Mutating a minibinder against thioredoxin

The target is thioredoxin: MSQNELKFTNETINSATNVLVAVKATWCGPCQTLTPILEELQSEGHPIYLLDADEHGDFVGMNAIRSVPTMIVFRNGQEVTRTSGLKTKEEIVQLLNKE

The starting binder is: DLREALERLFREFARFLRRNSRSEKLHRGARTIFLLIYNAAKAGEELDLESFNPSGPGVSPEFRRRLRRYIRRLHRRIKRALRRQ

A model of the two together, with the target as the first chain:
């Protein structure tokens, strides 16, 4: 179980002023390209959590996730935007900063 | 009943994956893939077929084409089962 998944809870979302949750899967080709980009941003201090869909079926169900990869931005416990598919590093930062 | 119909569709899909690919990642992911398709069908949304573009050992171009065709059909079958409710 990865460090990112061990720390993730509903409290993480509810207590965060701004957080991006990326849902991915090991069988997902595009996810292989996206993961290192997300990890780089995470290491730079961006509030990003990576969840494996095969280990977080409840999150997939509760958030009506229809595809992987999917990124959802929560602010103060509320979803403010989501996107699916590959994104560039710059596009991901824009999601986190979007009004 | 809906639950029985969905479980039958899932078992058929899991069997298709086992018969047509050696990818253990796909076999372990069968329930998640089914859930993604179910969520799309329930929302009345089209499928994002790029989500179902697997890679790695045991995933041939021919298998990818068969998978995408199967998933489109599965999406329609789930939608039909939901409408009967």
């Amino acid at each position: 179980m990865s460090q990112n998944e061990l720390k993730f809870t509903n409290e993480t979302i509810n207590s965060a002023t701004n957080v991006l949750v990326a849902v991915k899967a090991t069988w997902c080709g595009p996810c292989q390209t996206l993961t290192p980009i997300l990890e780089e941003l995470q290491s730079e201090g961006h509030p990003i959590y990576l969840l494996d869909a095969d280990e977080h079926g409840d999150f997939v169900g509760m958030n009506a996730i229809r595809s992987v990869p999917t990124m959802i931005v929560f602010r103060n416990g509320q979803e403010v935007t989501r996107t699916s598919g590959l994104k560039t590093k710059e596009e991901i930062v824009q999601l986190l900063n979007k009004e | 009943d809906l639950r029985e119909a969905l479980e039958r569709l899932f078992r058929e899909f899991a069997r298709f994956l086992r018969r047509n690919s050696r990818s253990e990642k796909l076999h372990r992911g069968a329930r998640t893939i089914f859930l993604l398709i179910y969520n799309a069908a329930k929302a009345g949304e089209e499928l994002d077929l790029e989500s179902f573009n697997p890679s790695g050992p045991g995933v041939s171009p021919e298998f990818r084409r068969r998978l995408r065709r199967y998933i489109r059909r599965l999406h329609r079958r789930i939608k039909r089962a939901l409408r009967r409710q």

All structures and effects described here come from computer predictions, and none has been measured.

The first mutant changes the binder's second helix: G to R at position 29, L to W at 36 and N to E at 39. G29 grazes target W27 and D54, L36 packs against target W27 and I65 through V68, and N39 hydrogen-bonds to the backbone of target V60 and I65. The predicted loss is large, with no reliable pose. Crowding and disrupted hydrogen bonds are both plausible causes.

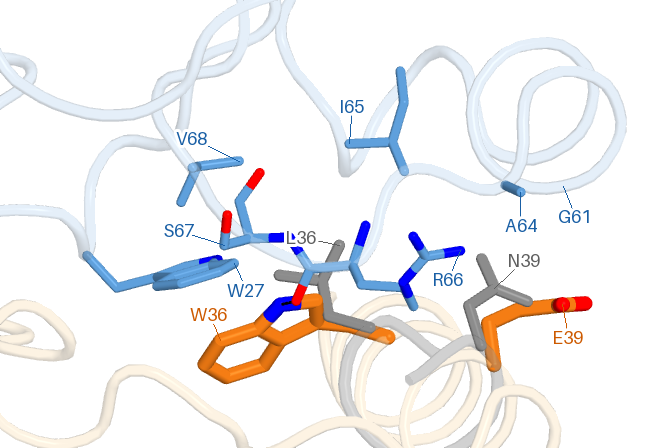
L to W at 36 and N to E at 39 near target W27 and I65 through V68, with old side chains gray, new ones orange and target residues blue. Throughout, dashed lines are the polar contacts of just the one model drawn; the text follows the consensus of the predictions, so the two can differ.

Next come I to F at position 33, A to W at 40 and E to Y at 45. I33 touches target W27, and the other two touch target R66. The modelled interface deteriorates sharply. The rings keep those partners, but binder S51 loses its hydrogen bond to target V68 and binder T32 leaves target W27, suggesting that the bulk shifts the fit.

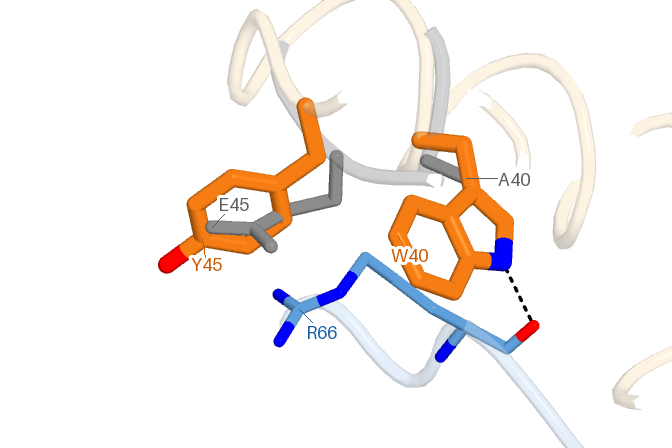
A to W at 40 and E to Y at 45 beside target R66.

Another mutant combines I to V at position 33, E to K at 45 and S to T at 51. The originals contact target W27, R66 and S67/V68, respectively. Predicted binding is essentially unchanged. Valine still reaches W27, lysine packs against R66, and threonine preserves the bond to the V68 backbone, probably because it keeps a small hydroxyl side chain. A negative charge at 45 seems dispensable.

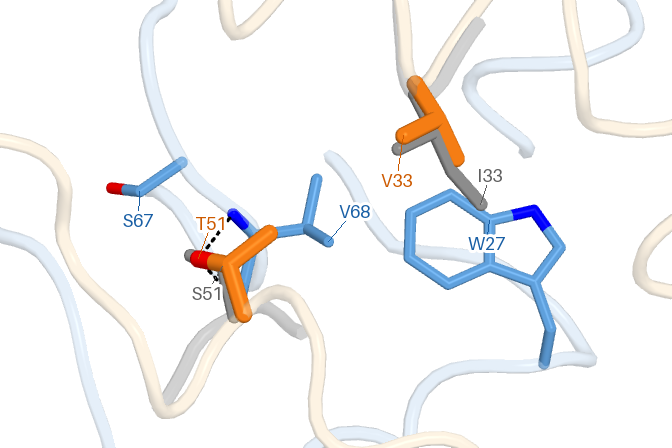
S to T at 51 and I to V at 33 with target W27, S67 and V68.

Now take L to Q at position 26, S to A at 51 and F to Y at 52. L26 rests on target W27, S51 bonds to target V68, and F52 brushes target R66. This mutant is predicted to bind worse. Tyrosine gains a bond to the R66 backbone, but glutamine hardly reaches W27 and alanine lacks the hydroxyl for V68, which may outweigh it.

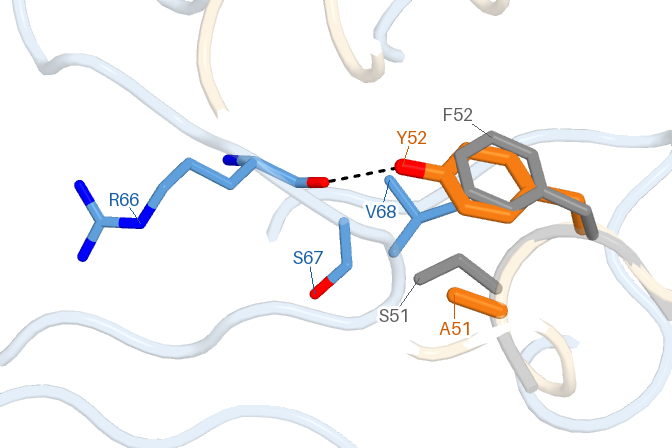
S to A at 51 and F to Y at 52 with target R66, S67 and V68.

G to F at position 29 and I to F at 33, both facing target W27, accompany S to H at 51, beside target S67 and V68. The result is a large predicted loss. Both phenylalanines pack on W27, yet binder T32 loses that contact, and histidine reaches target S84 and G85 without bonding to V68. The rings may displace better contacts than they make.

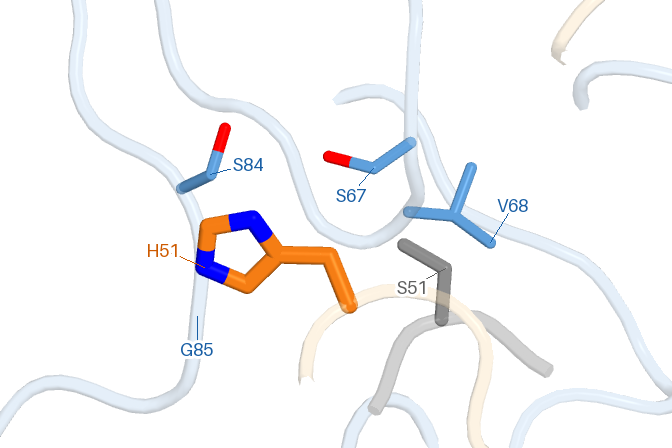
S to H at 51 with target S67, V68, S84 and G85.

The next mutations are K to E at position 25, N to R at 39 and S to Y at 51. K25 touches target T26 and W27, while N39 and S51 bond to the target backbone. Predicted binding is much worse. Glutamate retains only T26, and neither arginine nor tyrosine keeps the backbone bonds, which probably depend on short polar side chains.

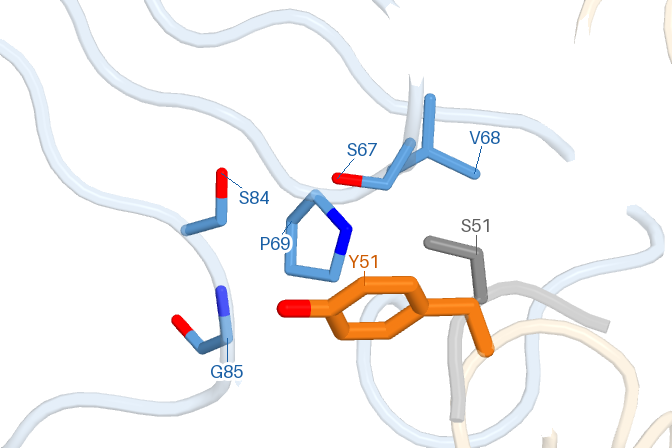
S to Y at 51 with target S67, V68 and P69.

Consider L to E at position 36, A to D at 40 and E to Y at 50. L36 lies against target W27 and I65 through V68, A40 touches target R66, and E50 skims target P30. The modelled interface deteriorates severely, leaving no dependable pose. Burying a charge in leucine's greasy site is a likely cost, though it is not tested alone.

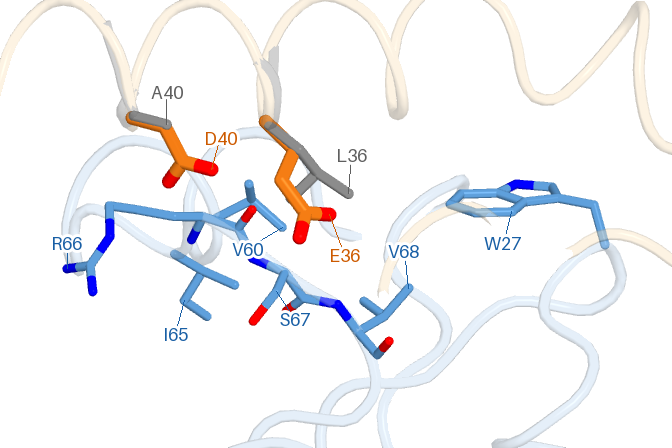
L to E at 36 and A to D at 40, overlaid on the earlier pose, near target W27, R66 and V68.

A to D at position 40 returns with T to F at 32 and E to W at 45. A40 and E45 flank target R66, while T32 packs on target W27 and A53 and hydrogen-bonds to target D54. A large predicted loss follows, and the placement is uncertain. Phenylalanine cannot make threonine's bond and may not fit its space.

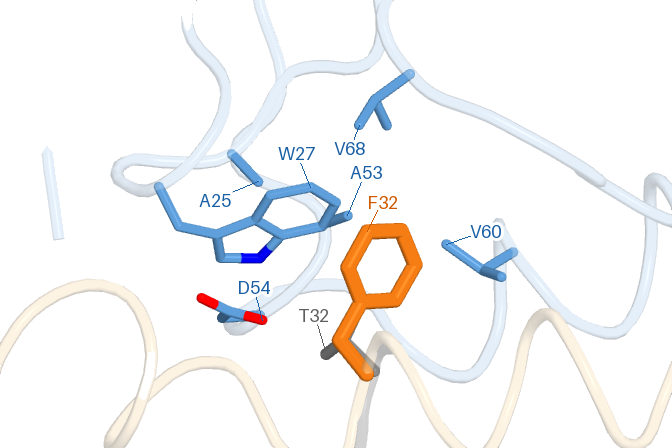
T to F at 32 among target W27, A53, D54 and V60.

Then come L to A at position 26, S to Y at 51 and P to V at 54. L26 packs on target W27, S51 bonds to target V68, and P54 lightly touches target W27 and G29. The modelled interface deteriorates. Alanine largely lets go of W27, while valine packs there and binder S55 gains a backbone bond to it. Tyrosine again forfeits the V68 bond, a plausible cost.

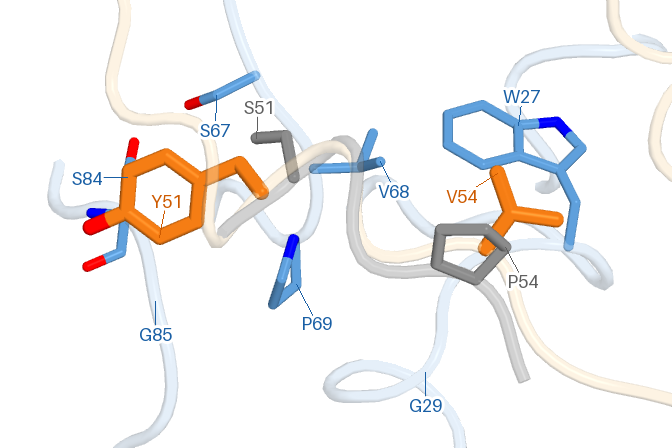
S to Y at 51 and P to V at 54 with target W27, G29, S67 and V68.

Three residues touching target W27 change together: K to L at position 25, L to T at 26 and I to E at 33. This mutant is predicted to bind far worse. Positions 25 and 26 keep only glancing contact, and binder L36 loses W27. Glutamate sits against the tryptophan ring, probably a poor setting for a carboxylate.

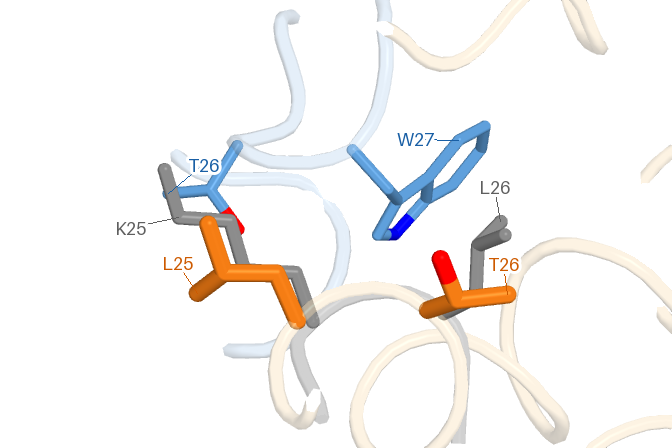
K to L at 25 and L to T at 26 beside target T26 and W27.

Next are I to M at position 33, A to K at 43 and N to R at 53. I33 contacts target W27, A43 grazes target R66, and N53 bonds backbone to backbone with target G29. The prediction holds about steady. Methionine keeps a nonpolar contact, and the backbone bond survives, presumably because it needs no particular side chain. Lysine approaches the like-charged R66 with no evident net penalty.

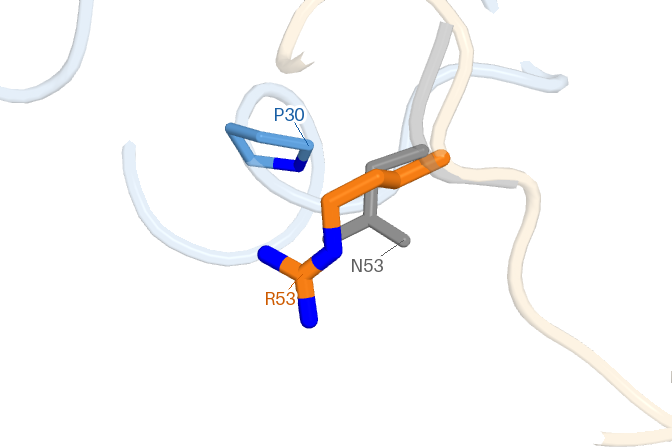
N to R at 53 near target P30.

L to F at positions 26, 35 and 36 replaces leucines resting on target W27, V60 and the stretch around I65, respectively. This gives a predicted loss. F35 adds target G61 and F36 adds target V60, but binder N39 loses its V60 bond and binder T32 stops packing on target A53 and D54. The rings may wedge their neighbors away.

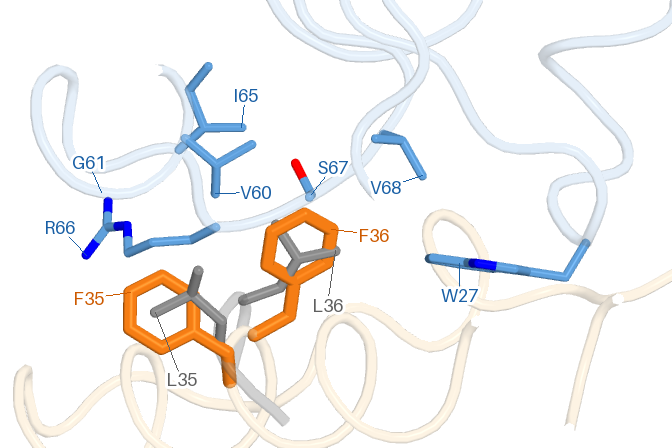
L to F at 35 and 36 with target W27, V60, G61 and I65.

The following mutant has N to D at position 53, P to V at 54 and R to A at 84. N53 bonds to the target G29 backbone, P54 skims target W27 and G29, and R84 has no steady contact. The modelled interface improves, making this the best design so far, and all three mutations carry forward. The G29 bond stays and binder S55 gains a backbone bond to W27. That bond also appeared in the earlier V54 mutant, so removing proline may help the loop settle, though the credit cannot be separated.

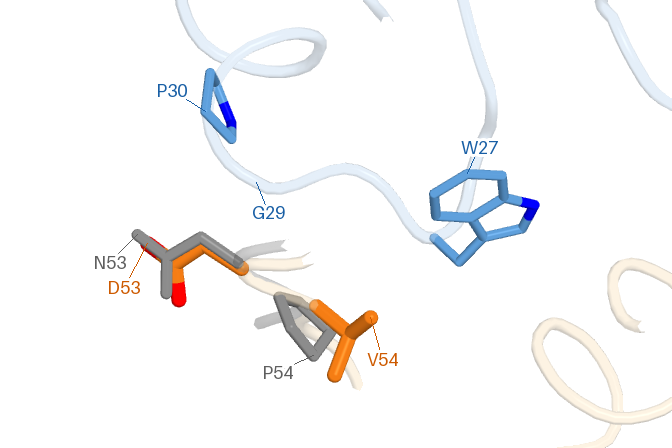
N to D at 53 and P to V at 54 with target W27, G29 and P30.

On this new background come L to E at position 35, E to Q at 45 and S to F at 51, whose original side chains touch target V60, R66 and S67/V68, respectively. Predicted binding worsens. Glutamate gains a bond to the target G61 backbone but puts charge beside nonpolar V60, and phenylalanine gives up the V68 bond. Either could be responsible.

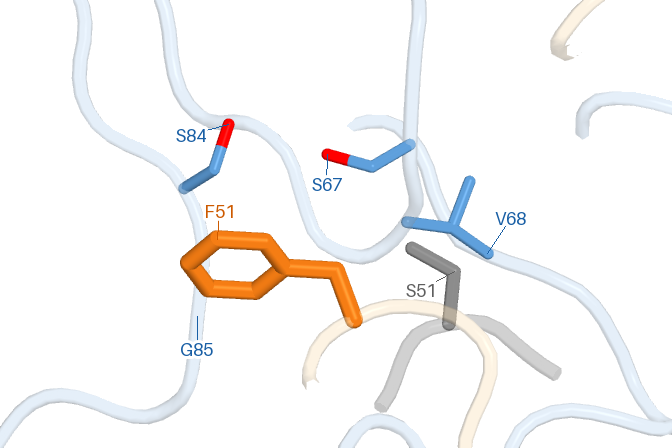
S to F at 51 with target S67, V68, S84 and G85.

Now I to F at position 33, L to R at 35 and A to D at 40 alter residues against target W27, V60 and R66, respectively. The outcome is a predicted loss. Binder D40 and E45 both form salt bridges with R66, but binder D48 and S51 stop packing on target S67. Charge pairing apparently fails to compensate for the disturbed fit.

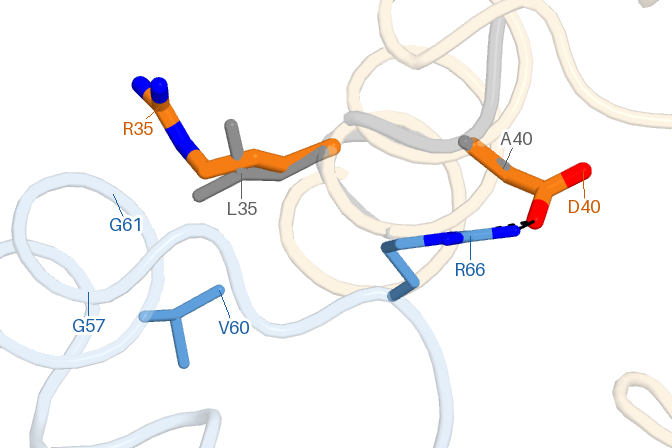
L to R at 35 and A to D at 40 with target G57, V60 and R66.

Another set is L to M at position 36, N to D at 39 and E to D at 50. L36 covers target I65 through V68, N39 bonds to target V60 and I65, and E50 brushes target P30. The modelled interface deteriorates greatly. Methionine keeps leucine's partners, but D39 loses both backbone bonds. That makes it the main suspect, since aspartate cannot donate hydrogen bonds to carbonyls as asparagine can.

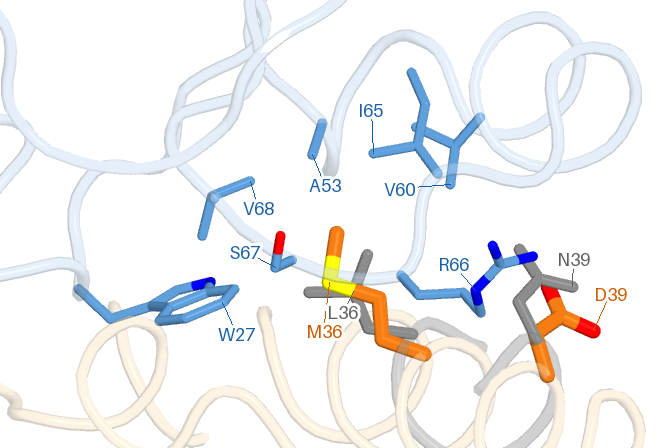
L to M at 36 and N to D at 39 with target V60, I65 and R66.

L to Y at position 26 and G to R at 29, both by target W27, join L to K at 36, against target I65 through V68. The predicted loss is large, and no convincing pose emerges. Lysine may bury a charge, while arginine may crowd the space glycine leaves open.

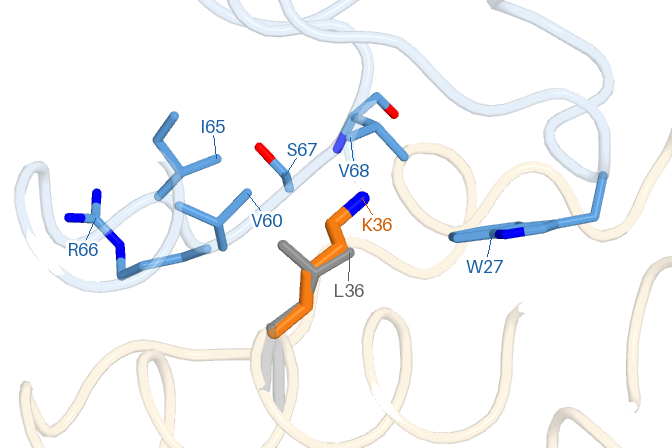
L to K at 36, overlaid on the earlier pose, with target W27, V60, I65 and V68.

Next come K to A at position 25, L to V at 26 and S to K at 55. K25 touches target T26, L26 touches target W27, and S55 bonds to target W27 and Q32. There is a predicted gain, so all three join the best design so far. K55 bonds to both through its backbone and packs on target G29, while binder V54 gains W27 and binder L35 gains target G57. A25 and V26 make little contact, so a closer-fitting loop may explain the gain, although no mutation is isolated.

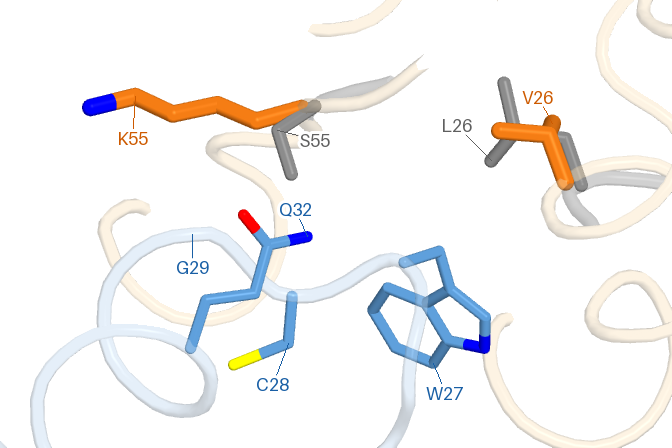
S to K at 55 and L to V at 26 with target W27, G29 and Q32.

The binder mutations E to A at position 4, A to I at 30 and R to L at 66 replace residues with no steady target contact. Predicted binding stays about level, and they are not kept. None of the new side chains engages the target, which likely explains the result, though binder A25 now packs on target W27.

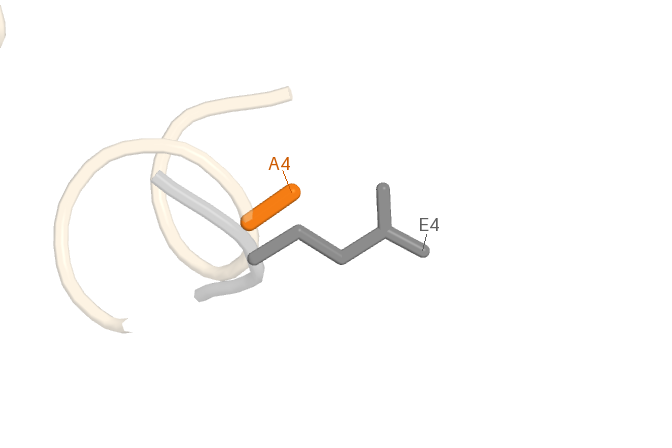
E to A at 4, with no target residue close enough to draw.

The best design overall carries A25, V26, D53, V54, K55 and A84. It has a confidently modelled interface and is predicted to bind far better than the start: DLREALERLFREFARFLRRNSRSEAVHRGARTIFLLIYNAAKAGEELDLESFDVKGPGVSPEFRRRLRRYIRRLHRRIKRALRAQ

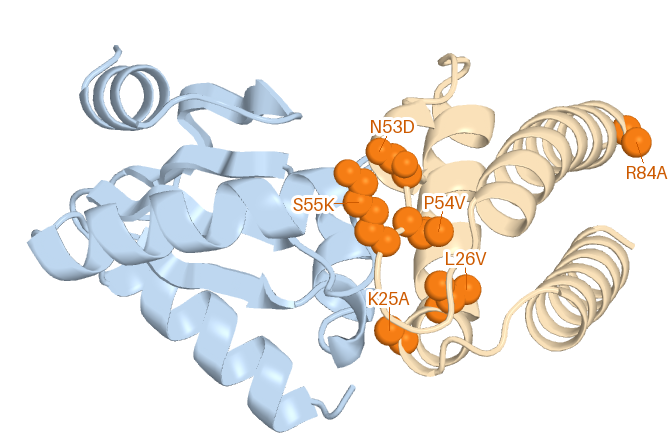
The final complex, with the target pale blue, the binder pale orange and side chains that differ from the start as orange spheres.

The predictions favor a binder that fits closely around target W27 and the stretch from V60 to V68. On the binder's second helix, that means a small hydroxyl at 32 for target D54, a nonpolar chain without a ring at 33 for target W27, leucines at 35 and 36, and asparagine at 39 for the target backbone. Positions 29 and 40 seem best left small. In the binder's loop, serine or threonine at 51 holds target V68, while the backbone at 53 and 55 pairs with target G29 and W27, with V54 and K55 adding packing.

Since the mutations came in groups, these preferences are inferences. The predictions argue against crowding the contact face with rings, putting charges at 33, 35 or 36, and trading the hydrogen bonds at 39 and 51 for extra packing or a salt bridge to target R66.